Researcher: A largely helical surface that mixes oily and aromatic side chains with acidic ones poses a chemical problem: how do you cover it without stranding its charges away from water? The target is a CesT family type III secretion system chaperone from Noviherbaspirillum, and the binder is an antibody Fv, numbered sequentially along each chain.

Target: MENKFRQLIDEFCGLTALAEPDAIAEGKSFNVDEVECAIIYQNHITPENIYCYIDYGLPPGNQLPAVYDQLLKKNYLQFCSTKAIFSLSPHTGHVILVAVVQLVEATGKMLIEQFSHHAQEALAWRDYLFLFDTDISETLSTHKNWISHF

Starting design: VH: QVQLLESGGKLVKPGGSLRLSCAASGFTVFAYNMIWIRQAPGKGLEWISYIGTDDDDIIYADSLMGRFTISRDNAKNSLYLQMNSLRTEDTAVYYCARDRMVLAEDGYLLNAIAHWGQGTLVTVSS VL: DIVMTQSPLSLPVTPGEPASISCRSSQSPQNIYEPLLREWYLQKPGQSPQLLIYLLSRRASGVPDRFSGSGSGTDFTLKISRVEAEDAGVYYCMQRVQGRSTFGGGTKVEIK

Co-folded model of the target and the binder:
């Protein structure tokens, strides 16, 4: 699995022209569309998975309870389908998305597409100040959440 | 820094063919929606073609009648427009463009055209 | 298929006065997102078009607050509350439907 991970990082760096594949494999951050990202692999704990970190940025300080409420609700509604969790950096207070990718299914192209999608989403959230009115009825219309009493 | 640079525009006789290139820098071209738009001299903007992040997600303006083909080359990080059976009405400045994501008030992600190249002039004349 | 009718074609404006440009789509919206996929662009002489308004009413970064967008149904409008000299150029509306973009014919704004 370590060899497969290193091959994946070499492929990813070759497609993106990122110059430091060994450093990125060790967890060094890199930019996608000016959004800070990282890839974390913990071979001894979860050898089958890699973890993609995307820095969504710092929400406005005067609106933190509303932003955190939206993020927690978004985690509740979407985790099973996205395999991703919004979190906070304990060091910076930034909103961080952590996405899980199965190593055996991953390709360099898939990683670039996933990072680019989340980087674009992060930029879109920053432009709207992280606040949006989630329409639960419109968002859930295609995927019913049958745990309705929570 | 996102940049788009079109090239390959030149004078071509009617019935001829031409391939336009759009070199992308600051982003990986296959991970973004890409668009061709043209503007005839003294006229308005006309959308030509779209290619999504899925290579099967390609749309053309009906007026092209299958004469143009959009593609990209990941190794060169470039977008292409192959133009065949050129007509005098195809004379225009051709722009390549990239989408960006924008957030609707309900949290739904939509797209807007955000980055334009400088354009390349194609002249179709006898 | 879809026709975007933009008016006026030419708009001479005295500096400091308001301006209004309208667009009409030939097709009614088929979902709640189609009316949001409406944009306004400004093309200054010798330049590529630049985005002014996206999502019907939201200003792009760096666009002054004298620009506003609104609309409902088949119609949408760009308003400039007080026109300035740098606002001269050709304005285009655009609507996207199922991945197809349709531009209006353009409005040339001239400062008198």

Modeller: Every structure and binding change here is computed, not measured. At the start, heavy CDR-H1 lies against the target's helix around Ile112, while CDR-H3 stretches from its His117 to the loop holding Phe132. Heavy Arg98 and Arg100 form salt bridges with target Asp33 and Asp127, respectively.

Researcher: Does light Tyr54 to Arg tend to improve or spoil binding?

Modeller: It is predicted to spoil it badly. This framework tyrosine only grazes target Asp127, and with arginine no reliable complex emerges. So faint a contact doesn't explain the loss, though the ring may support neighbouring loops.

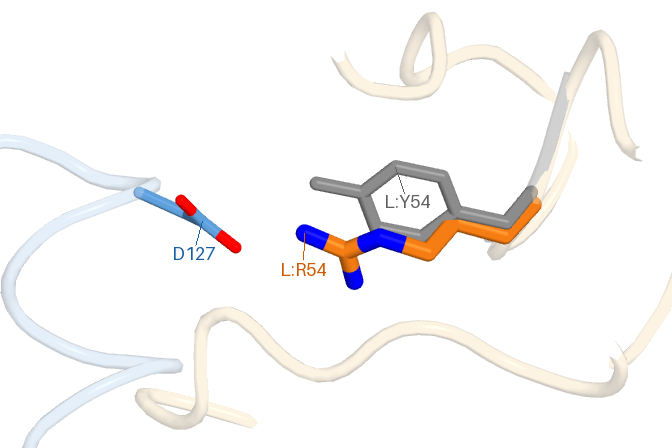
Light Tyr54 to Arg near target Asp127, overlaid on the earlier pose, with the old side chain gray, the new one orange and target residues blue. Each close-up shows one of several predicted models, with close polar atoms joined by dashes; the discussion ignores those that don't recur across predictions.

Researcher: Would you expect heavy Thr28 to Val, heavy Met101 to Tyr and light Arg38 to Leu to help engage the target?

Modeller: Yes, together they should help. In CDR-H1, Val28 keeps threonine's contact with target Ile112 and also reaches Thr16. In CDR-H3, Tyr101 touches target His117 and Gln120 as methionine does, adding a hydrogen bond to His117 and contact with Glu121. A ring with a polar tip plausibly suits that polar stretch of helix. Light 38, in CDR-L1, has no lasting contact either way. The credit can't be divided, and all three enter the current lead.

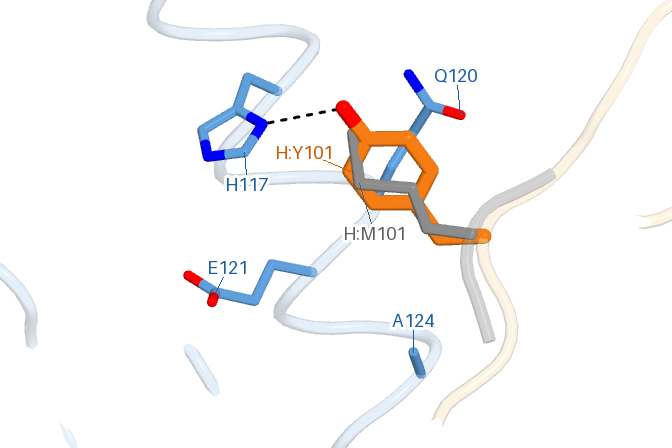
Heavy Met101 to Tyr beside target His117, Gln120, Glu121 and Ala124.

Researcher: After heavy Val28 to Thr and light Pro35 to Trp, does it bind more or less avidly?

Modeller: Much less avidly, the prediction suggests. Val28's fit against target Thr16 and Ile112 gives way to an uncertain complex. Threonine is tolerated in the starting design, so I suspect the tryptophan. Pro35 has no stable target contact, but its rigid ring may shape CDR-L1.

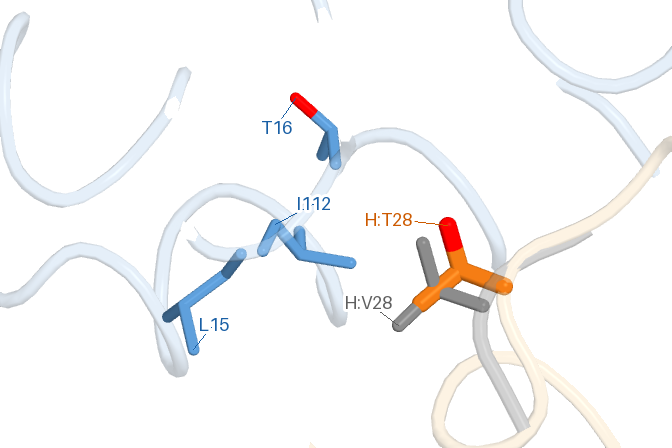
Heavy Val28 to Thr, overlaid on the earlier pose, near target Leu15, Thr16 and Ile112.

Researcher: What happens to binding with heavy Glu105 to Asp and heavy Ala112 to Ser, both in CDR-H3?

Modeller: Predicted binding improves. Asp105 retains glutamate's backbone-to-backbone hydrogen bond with target Asp133 and gains a hydrogen bond to Tyr128. The shorter side chain may place its carboxylate better for that tyrosine's hydroxyl. Heavy 112 stays out of regular contact, though an indirect contribution is possible. The current lead takes both.

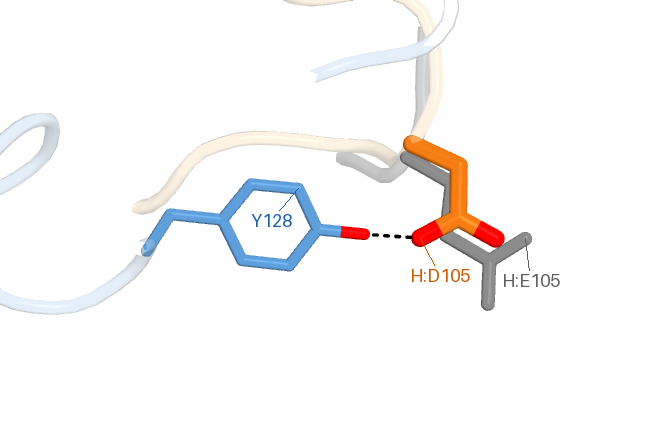
Heavy Glu105 to Asp beside target Tyr128.

Researcher: Tighter or looser after heavy Asp105 to Leu and heavy Gly107 to Tyr?

Modeller: Far looser, as modelled, with no dependable arrangement of the partners. Leucine's side chain cannot hydrogen-bond to target Tyr128. Gly107 only brushes target Phe132, but a bulky ring there might crowd the site or restrict CDR-H3's turn. Either mutation could be responsible.

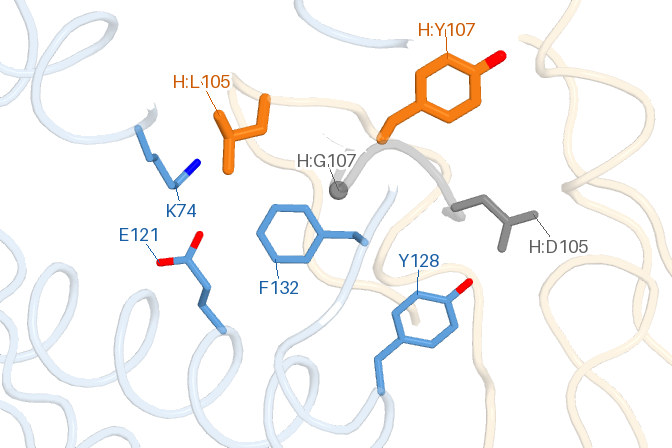
Heavy Asp105 to Leu and Gly107 to Tyr, overlaid on the earlier pose, with target Lys74, Glu121, Tyr128 and Phe132.

Researcher: Do heavy Asp99 to Gly and heavy Tyr101 to Glu improve or spoil binding?

Modeller: They are expected to spoil it severely, and the binding mode becomes unclear. Glutamate replaces the ring lying along target His117, Gln120 and Glu121, and might be repelled by Glu121. Asp99 just skims target Gln120, but glycine there could make CDR-H3 floppier.

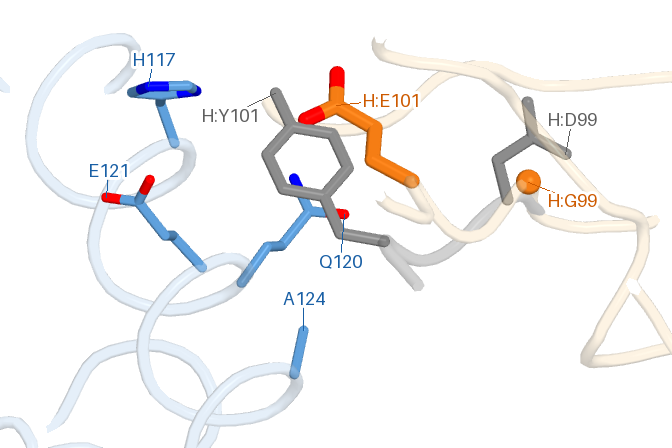
Heavy Tyr101 to Glu and Asp99 to Gly, overlaid on the earlier pose, with target His117, Gln120, Glu121 and Ala124.

Researcher: Would you expect heavy Tyr32 to Phe to help engagement?

Modeller: No, it should hinder it greatly. This CDR-H1 tyrosine hydrogen-bonds to target Asp33 and rests against Asp33, Ser116 and Gln120. With phenylalanine, the prediction finds no convincing fit. Only the hydroxyl is removed, so I infer that its bond to the aspartate is an important anchor.

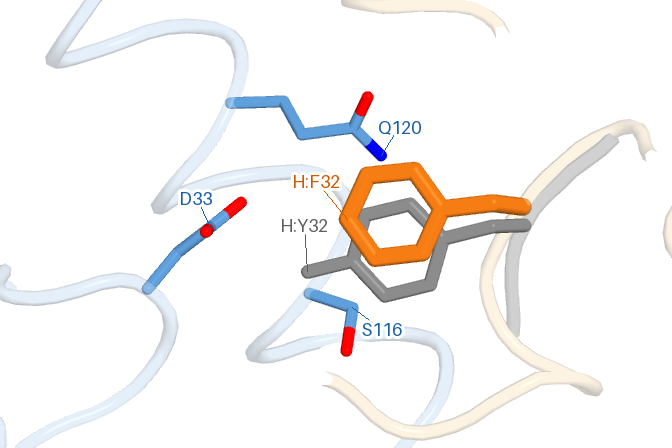
Heavy Tyr32 to Phe, overlaid on the earlier pose, among target Asp33, Ser116 and Gln120.

Researcher: After heavy Tyr101 to Ile, is binding more or less avid?

Modeller: Far less avid in the prediction. Isoleucine still meets target Gln120, but loses the hydrogen bond to His117 and the contacts with His117 and Glu121. A short, branched hydrocarbon apparently cannot span this patch or satisfy its polar groups.

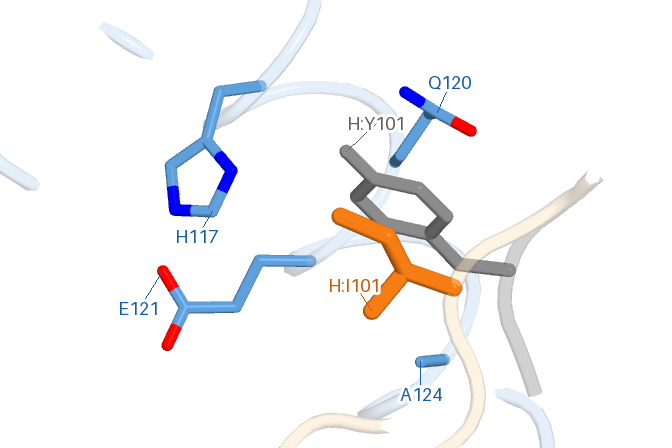
Heavy Tyr101 to Ile beside target His117, Gln120, Glu121 and Ala124.

Researcher: What happens when the binder carries heavy Arg100 to Asn?

Modeller: Computed binding deteriorates sharply, leaving no trustworthy complex. Arg100, in CDR-H3, pairs with target Asp127. Asparagine is shorter and neutral and cannot form that salt bridge, so reach and positive charge probably both matter.

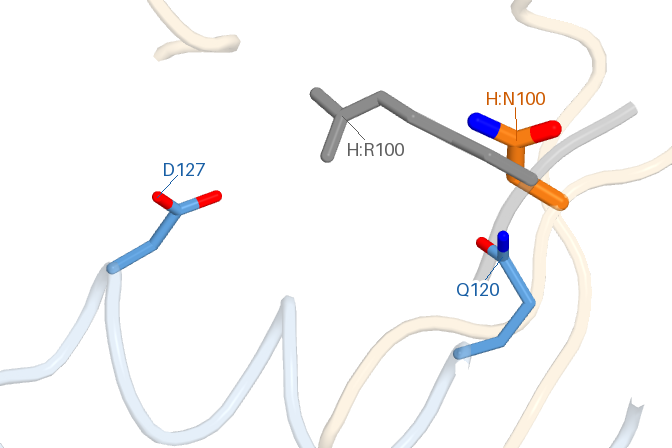
Heavy Arg100 to Asn near target Gln120 and Asp127.

Researcher: Tighter or looser after heavy Tyr32 to Thr and heavy Asp105 to Met?

Modeller: Much looser, by prediction, and the placement on the target is unresolved. Threonine has a hydroxyl but is probably too short to reach target Asp33, while methionine lacks aspartate's carboxylate for target Tyr128. Given the Phe32 mutant, losing the tyrosine could be enough by itself.

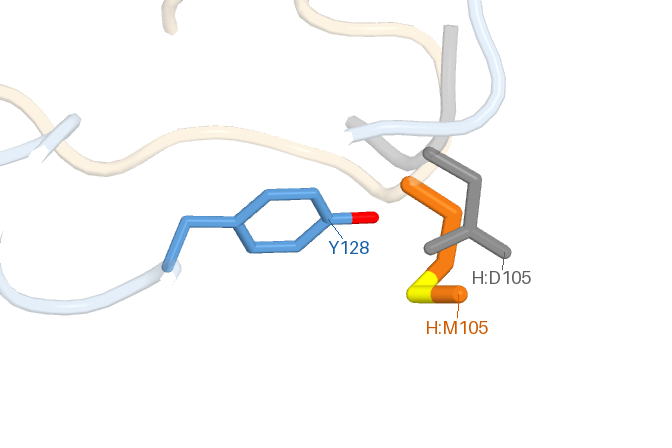
Heavy Asp105 to Met beside target Tyr128.

Researcher: Do heavy Tyr101 to Leu and light Leu38 to Arg improve or spoil binding?

Modeller: The prediction is that they spoil it. Leu101 touches target Gln120 and makes a backbone hydrogen bond to it, but gives up His117 and Glu121. Heavy Leu103 also slips off target Ala124. Light 38 still makes no persistent contact, so the missing tyrosine is the likelier cause. The backbone bond may be why the drop is smaller than with isoleucine.

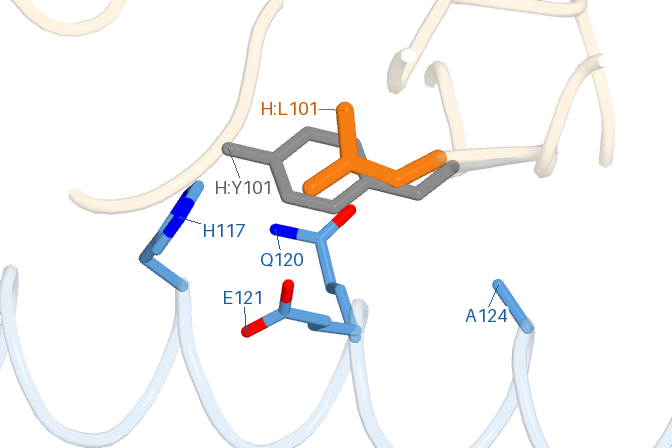
Heavy Tyr101 to Leu beside target His117, Gln120, Glu121 and Ala124.

Researcher: Would you expect heavy Tyr101 to Phe with heavy Asn111 to Asp to help?

Modeller: No, they should hinder engagement considerably. Phenylalanine still covers target His117, Gln120 and Glu121, but the hydrogen bond to His117 disappears. That points to the hydroxyl, with a caveat: Asp111, which like asparagine has no regular target contact, adds negative charge to CDR-H3 near an acidic surface.

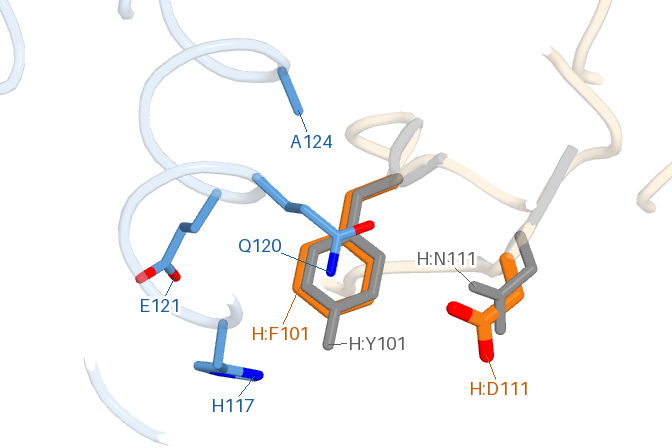
Heavy Tyr101 to Phe and Asn111 to Asp, with target His117, Gln120, Glu121 and Ala124.

Researcher: After heavy Tyr101 to Trp and heavy Leu103 to Phe, more or less avid?

Modeller: Much less avid, as computed. Tryptophan keeps tyrosine's neighbours but hydrogen-bonds to target Gln120 instead of His117. Phe103 retains leucine's contacts with target Ala124, Trp125 and Phe132 but loses Tyr128. Elsewhere, heavy Gly26 gains a backbone bond with target Asp33, and heavy Leu109 leaves Glu121. The larger rings may shift the binder's seating.

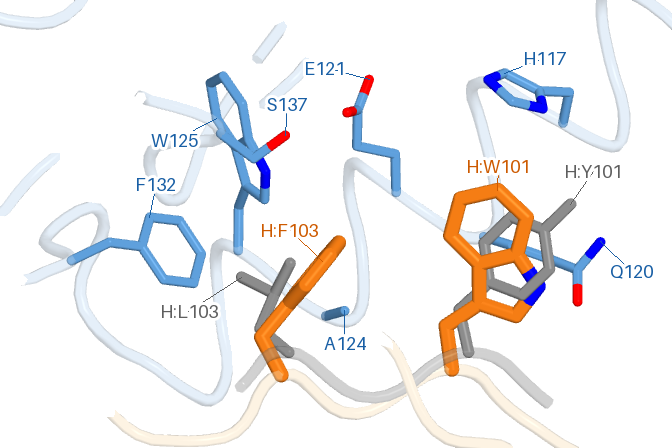
Heavy Tyr101 to Trp and Leu103 to Phe, with target His117, Gln120, Glu121, Ala124, Trp125 and Phe132.

Researcher: What happens with heavy Tyr101 to Leu, Leu103 to Ala and Asp105 to Glu?

Modeller: Modelled binding deteriorates. Leu101 again holds only target Gln120. Ala103 leaves Trp125 and Phe132 and just grazes Ala124 and Tyr128. Glu105 keeps the backbone bond to target Asp133 but loses the bond to Tyr128. Still, the decline is broadly like that of the other Leu101 mutant, so the separate costs at 103 and 105 are uncertain.

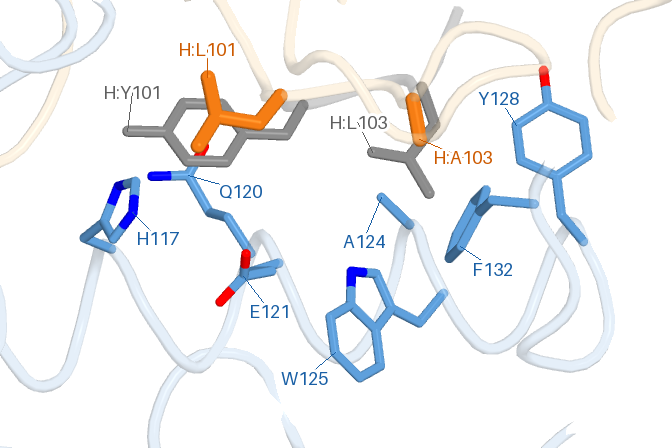
Heavy Tyr101 to Leu and Leu103 to Ala, with target His117, Gln120, Glu121, Ala124, Trp125, Tyr128 and Phe132.

Researcher: Tighter or looser after heavy Tyr108 to Lys?

Modeller: Tighter, in the prediction, so it joins the current lead. Neither side chain at this CDR-H3 position touches the target consistently, so contacts don't explain the gain. Lysine may be attracted from a distance by target Asp135 and Glu138.

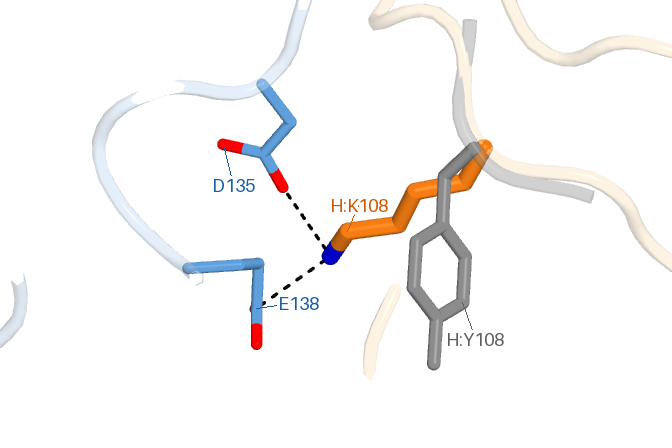
Heavy Tyr108 to Lys near target Asp135 and Glu138.

Researcher: Which design comes out best overall?

Modeller: That Lys108 mutant, which also carries heavy Val28, Tyr101, Asp105 and Ser112 and light Leu38. It is predicted to bind far better than the start, with a confidently modelled interface.

Final design: VH: QVQLLESGGKLVKPGGSLRLSCAASGFVVFAYNMIWIRQAPGKGLEWISYIGTDDDDIIYADSLMGRFTISRDNAKNSLYLQMNSLRTEDTAVYYCARDRYVLADDGKLLNSIAHWGQGTLVTVSS VL: DIVMTQSPLSLPVTPGEPASISCRSSQSPQNIYEPLLLEWYLQKPGQSPQLLIYLLSRRASGVPDRFSGSGSGTDFTLKISRVEAEDAGVYYCMQRVQGRSTFGGGTKVEIK

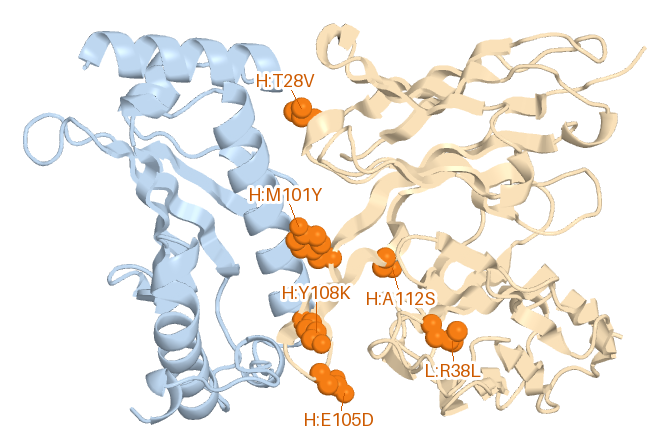
The final complex, target pale blue and binder pale orange, with side chains that differ from the start as orange spheres.

Researcher: What does this target want from a binder?

Modeller: The predictions favor polar anchors with the right reach: tyrosine at heavy 32 for target Asp33, arginine at heavy 100 for Asp127, and tyrosine at heavy 101 for His117. Heavy Arg98 also pairs with Asp33, and Asp105 bonds to Tyr128 and the backbone of Asp133, though neither is tested alone.

Nonpolar side chains fill in between. Heavy Val28, Phe30 and Ala31 gather around target Ile112, while heavy Leu103 sits among Ala124, Trp125, Tyr128 and Phe132. Light Arg58 also meets Tyr128, and lysine is favored over tyrosine at heavy 108, near the acidic loop.

The predictions argue against stripping the anchoring hydroxyls, neutralizing heavy Arg100 or replacing light Tyr54 with arginine. Less certainly, since these changes come with others, they also discourage hydrophobic residues at heavy 105, extra acid in CDR-H3, and bulky rings at heavy 103, heavy 107 or light 35.